Biochemist: The target is a C40 family peptidase from Rhodococcus: MSLLQPTIAPLHIAPPDQVPAVPFESPAPVVSQFNADPIEQAPLPLTAPTHGQQALAAAESKLGAPYVWGETGPDSFDCSGLAQWAYMQAGVSIPRTTYDQAVGGVPVSEQDLEPGDLVLFYGGEHVGLYAGNGEVVHAPTSGQSVKRAPLDSMPFYRARRY

The starting design is a 90-residue minibinder: GYEYYDVEDPRVRAVLERLDALMRERMRGVPRSERNAVAREVMREFLPTLPPEERGMLLIRAIHQGLLPEEVALAKYFEGNEEEVRALLQ

Predicted starting complex, target first:
Amino acid sequence: MSLLQPTIAPLHIAPPDQVPAVPFESPAPVVSQFNADPIEQAPLPLTAPTHGQQALAAAESKLGAPYVWGETGPDSFDCSGLAQWAYMQAGVSIPRTTYDQAVGGVPVSEQDLEPGDLVLFYGGEHVGLYAGNGEVVHAPTSGQSVKRAPLDSMPFYRARRY
Amino acid sequence: GYEYYDVEDPRVRAVLERLDALMRERMRGVPRSERNAVAREVMREFLPTLPPEERGMLLIRAIHQGLLPEEVALAKYFEGNEEEVRALLQ
């Protein structure tokens, strides 16, 4: 335990992204490709999109959707709600909260980021999807909408590949 | 200096889970258009219920999520450290 933590320490924003009590229209039906793709099936073609590419495309389809605390789509999102909704469109279930998203999947270094990787910022309090070219797509904060932002505009914590 | 709390810290997780549970309860039946306002109300009510050290785990989060105005937070919780905290919020 750190005895040197300040009495009041800065702690960044993460979506407390909790499952809303009142669901809106559900995400599109789950594509079971990820979960139903056992060894028995033919391998994906070399040109088929990865789950991350599919999730990123889904998140990009929501550019301009408003940030609303607790929302998981399809019309409004908080940050981890966007990530969860986006991966659901790819048939992949990921946790609801940033703090659970921060420990799921497999770790990825910042230099090995690929489209759709989740990037956690601010010690794990905020999440976006890597969009390539040093950018992320995220639902940023109250009063804003889903948008692109530079990867280096927020303090990097870790990345996860689902 | 100040640093971000790590969400893997069990104390941070416990505080976040308590806030999340309260938010979920308060959001029952709340229309989408009102949820951000309700979240701000919940944060204002929840912060004083925490010991001072636990409040710090949420303050920057609250600012970045638009749940607490920066100037109010700096004046109330970071007196004497405002410049350092502003730098972290950049």

Where do they meet?

Structural biologist: Mostly on target loops and a helical stretch. The binder's opening loop meets target Y157 and R158, helix 1 lies against target Y99 and W69, helix 2 reaches target V68 and E71, and helix 3 ends by target T141 and S142. All structures and binding effects here are computed rather than measured.

Biochemist: With that as the template, what about R to H at position 13, L to M at position 16 and R to L at position 35?

Structural biologist: Predicted affinity falls. All three still touch the target, but positions 13 and 35 lose salt bridges to target D100 and E71, which probably prefer positive partners.

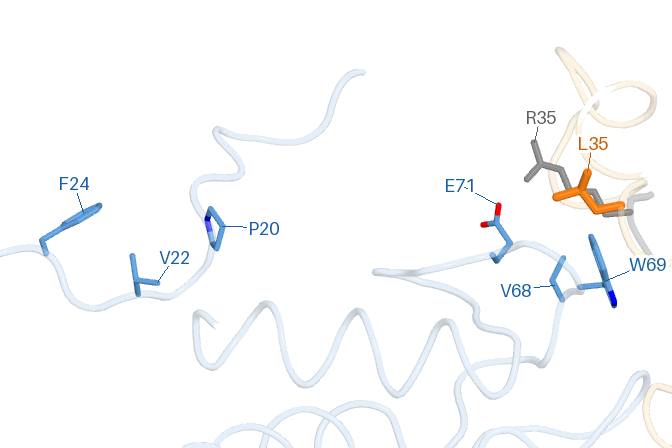
R to L at position 35 near target V68 and E71, with the old side chain gray, the new orange and target residues blue. These views use one predicted model apiece and draw its polar contacts as dashes; the text counts only contacts that most of the models share.

Biochemist: And D to E at position 20, R to E at position 35 and R to A at position 61?

Structural biologist: Predicted affinity falls sharply, and no reliable pose emerges. Binder E35 may repel target E71, while alanine cannot keep binder R61's salt bridge to target E125.

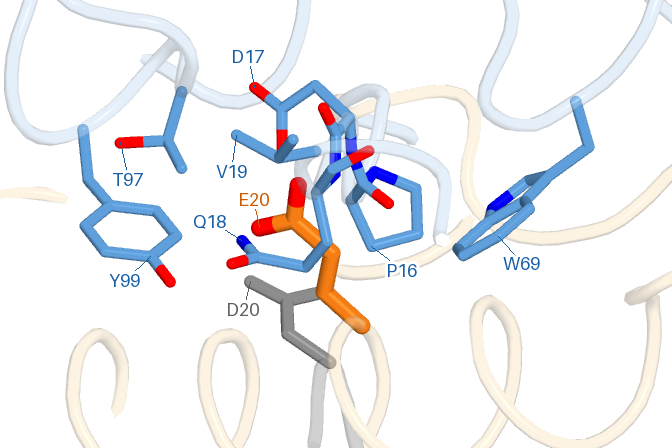
D to E at position 20, overlaid on the earlier pose, near target D17 and Y99.

Biochemist: R to Q at position 24, M to R at position 57 and L to F at position 59?

Structural biologist: Predicted affinity decreases. The binder shifts: its Q24 meets target A14, its R57 grazes target E125, and its F59 makes no lasting contact. Binder D6 stops packing against target Y157, which may contribute.

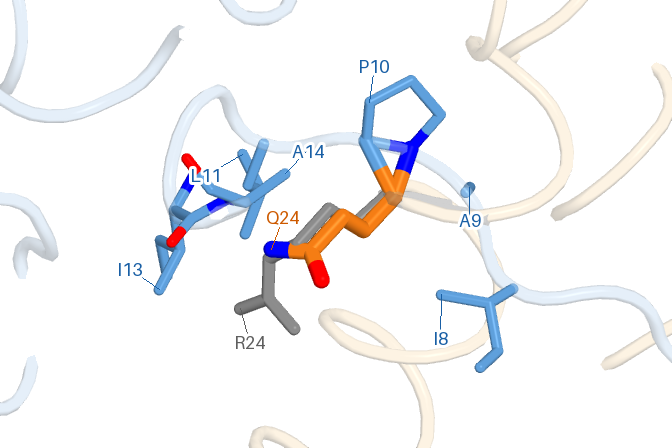
R to Q at position 24 near target A14, with the old binder overlaid on the new pose.

Biochemist: What about E to R at position 17 and R to N at position 24?

Structural biologist: Predicted affinity rises, and this variant becomes the template. Binder R17 still rests on target Y99 and adds a salt bridge to target D100. Replacing a negative charge with a positive one there is the likely benefit, as position 24 only loses a glancing contact with target V19.

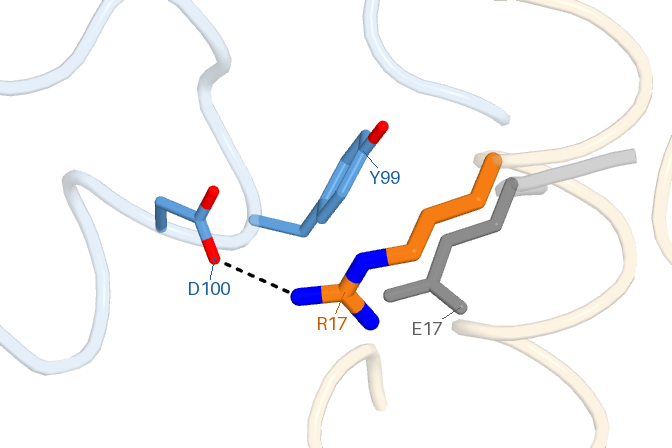
E to R at position 17 beside target Y99 and D100.

Biochemist: L to R at position 16 with F to M at position 78?

Structural biologist: There is a large decrease in predicted affinity. Binder R16 gains a salt bridge to target E125, but the pose moves and binder D20 stops packing against target Y99. Position 78 stays off the interface. Leucine may simply fit better against that ring.

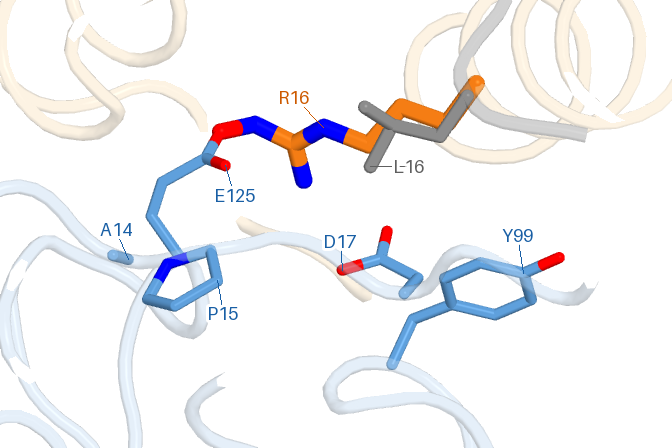
L to R at position 16 near target Y99 and E125.

Biochemist: N to L at position 36, R to D at position 55 and I to Y at position 60?

Structural biologist: Predicted affinity falls steeply, leaving no dependable pose. In the template, N36 hydrogen-bonds to target S142 and the backbone of target Y67 and W69, which leucine's side chain cannot do. Binder I60 touches target L11, and binder R55 has no regular partner.

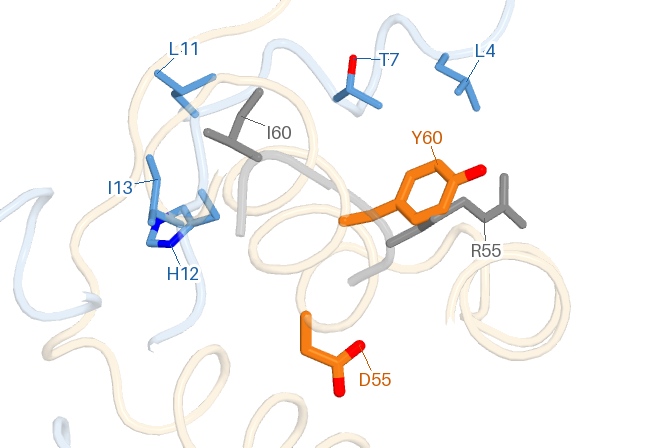
I to Y at position 60 and R to D at position 55, overlaid on the earlier pose, near target L4 and L11.

Biochemist: And N to L at position 36 with I to T at position 60?

Structural biologist: Again predicted affinity decreases greatly. Binder L36 only brushes target S142, while position 60 trades target L11 for a hydrogen bond to target E125. The lost asparagine bonds are a plausible common cause.

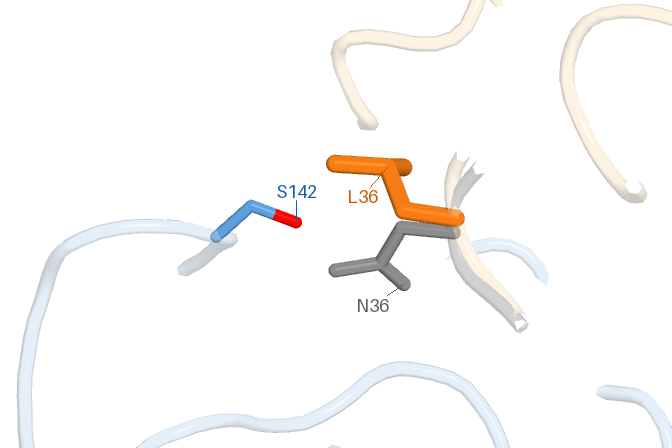
N to L at position 36 near target S142, with the old binder overlaid on the new pose.

Biochemist: L to R at position 16 with N to F at position 36?

Structural biologist: Predicted affinity falls a long way, and the binder cannot be placed reliably. Phenylalanine also lacks asparagine's amide, though either mutation could be responsible.

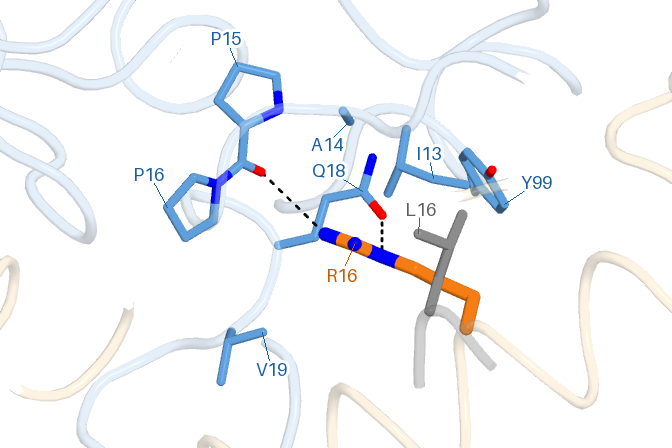
L to R at position 16 near target P15 and Y99.

Biochemist: R to V at position 32, V to T at position 42 and A to P at position 87?

Structural biologist: Predicted affinity increases, making this the template. In a shifted pose, binder V32 still packs against target V68 and E71, without arginine's links to target D75 and S76. The other two positions make no steady contact, so the contacts don't explain the gain.

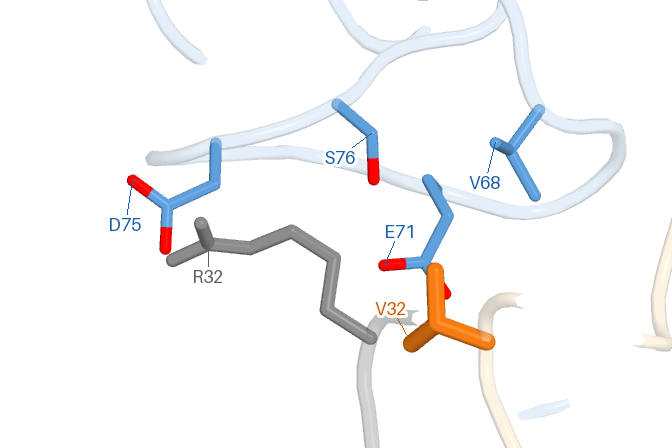
R to V at position 32 near target V68, E71, D75 and S76.

Biochemist: How about D to E at position 20, E to D at position 53 and Q to F at position 65?

Structural biologist: Predicted affinity decreases sharply. Binder F65 lies against target W69, losing glutamine's backbone hydrogen bonds to target T141 and S142. Binder E20 still hydrogen-bonds to target Y99 but no longer packs against it, and position 53 is off the interface. Either loss could matter.

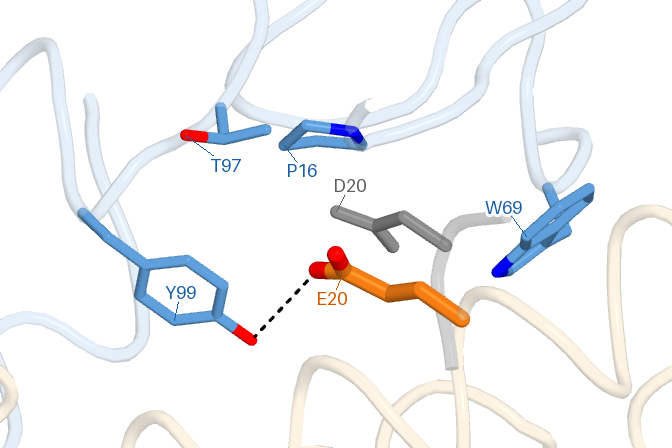
D to E at position 20 near target P16 and Y99.

Biochemist: R to K at position 55 with Q to F at position 65?

Structural biologist: Predicted affinity falls heavily. Binder F65 again meets target W69, and both it and binder G66 lose their bonds to target T141. Position 55 makes no steady contact, so phenylalanine is the likelier cause.

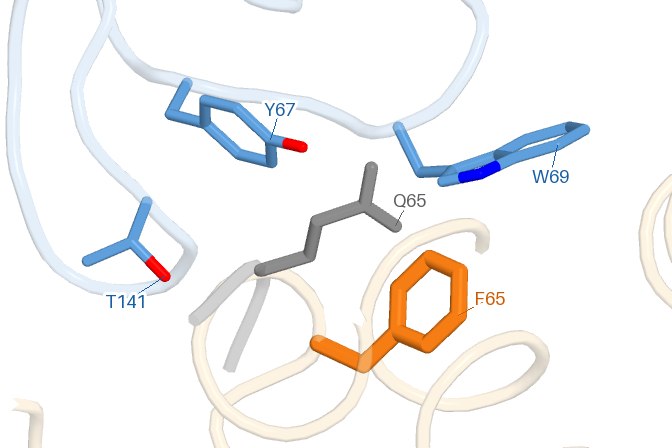
Q to F at position 65 near target W69 and T141.

Biochemist: D to E at position 20 with Q to F at position 65?

Structural biologist: That brings a large fall in predicted affinity. Binder F65 now touches target Y122 and H126, keeping the bond to target T141 but losing target S142. Binder E20 retains only its hydrogen bond to target Y99.

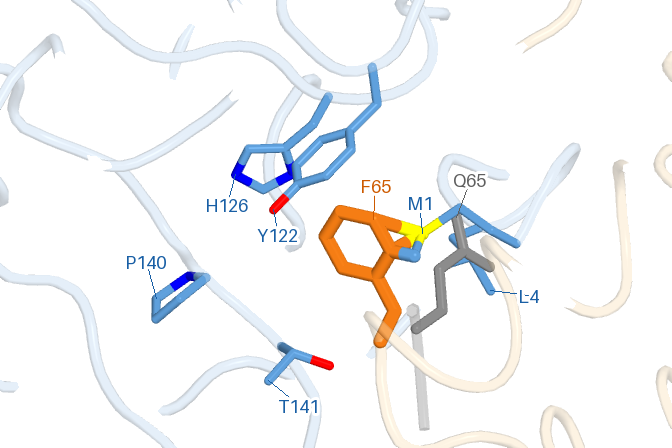
Q to F at position 65 near target Y122 and H126, with the old binder overlaid on the new pose.

Biochemist: D to E at position 6 and E to D at position 8?

Structural biologist: Predicted affinity is about unchanged, and the template stays. The hydrogen bond to target Y157 passes from binder position 6 to 8, and the salt bridge to target R158 survives, perhaps explaining the tolerance.

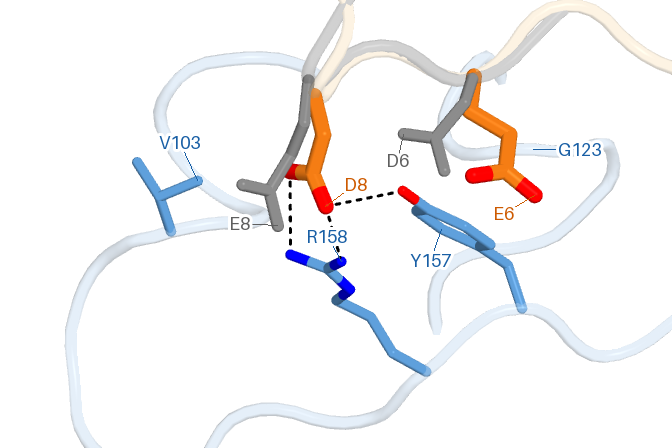
D to E at position 6 and E to D at position 8 near target Y157 and R158.

Biochemist: D to E at position 20, M to I at position 27 and Q to F at position 65?

Structural biologist: Predicted affinity decreases. Binder I27 touches target W69 as methionine does, but binder E20 again loses its packing against target Y99. Binder F65 merely skims target T141 and S142, probably weakening the hold on that loop.

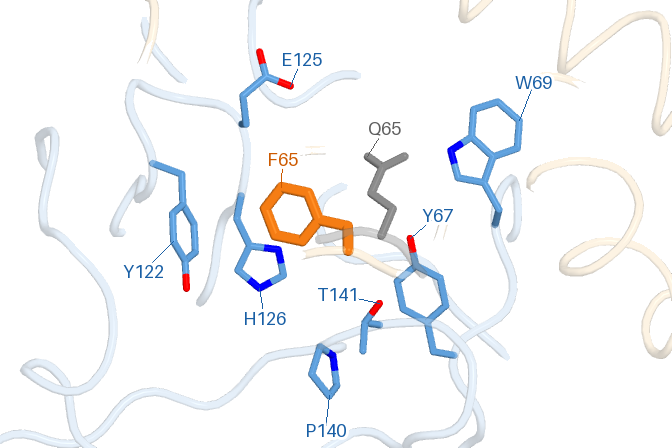
Q to F at position 65 near target W69, Y122 and T141.

Biochemist: D to E at position 20, R to K at position 55 and L to T at position 68?

Structural biologist: Predicted affinity falls greatly, and the binder adopts a different pose. Its E20 keeps just the hydrogen bond to target Y99. The other two positions lack steady contacts before and after, so the cause is uncertain.

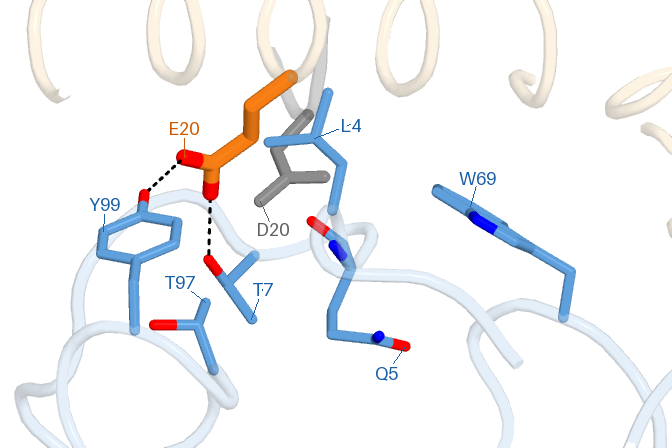
D to E at position 20 near target T97 and Y99.

Biochemist: Which design is best overall?

Structural biologist: The template carrying R17, N24, V32, T42 and P87, with predicted affinity far above the start: GYEYYDVEDPRVRAVLRRLDALMNERMRGVPVSERNAVARETMREFLPTLPPEERGMLLIRAIHQGLLPEEVALAKYFEGNEEEVRPLLQ

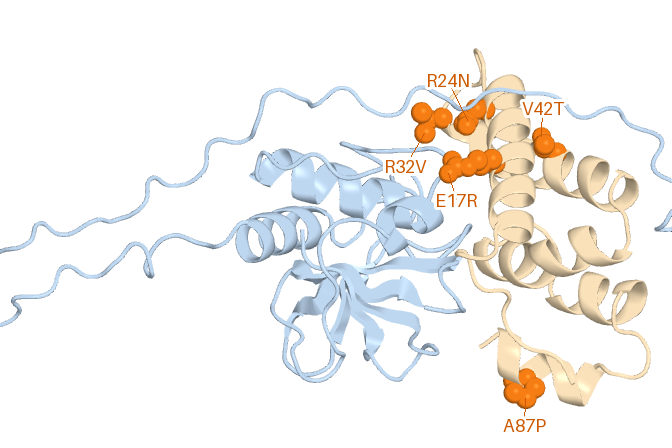
The final complex, with the target pale blue, the binder pale orange and side chains that differ from the start as orange spheres.

Biochemist: So what does this target want?

Structural biologist: The predictions favor arginines at binder positions 13 and 17 facing target D100, with binder L16 and D20 against target Y99. They favor keeping binder R35 opposite target E71, the hydrogen-bonding amide of binder N36, and binder Q65 beside target T141 and S142. Valine is accepted at position 32, and swapped acids at 6 and 8. They disfavor variants with hydrophobic residues at 36, phenylalanine at 65, arginine at 16 or glutamate at 20, although none of those mutations appears alone.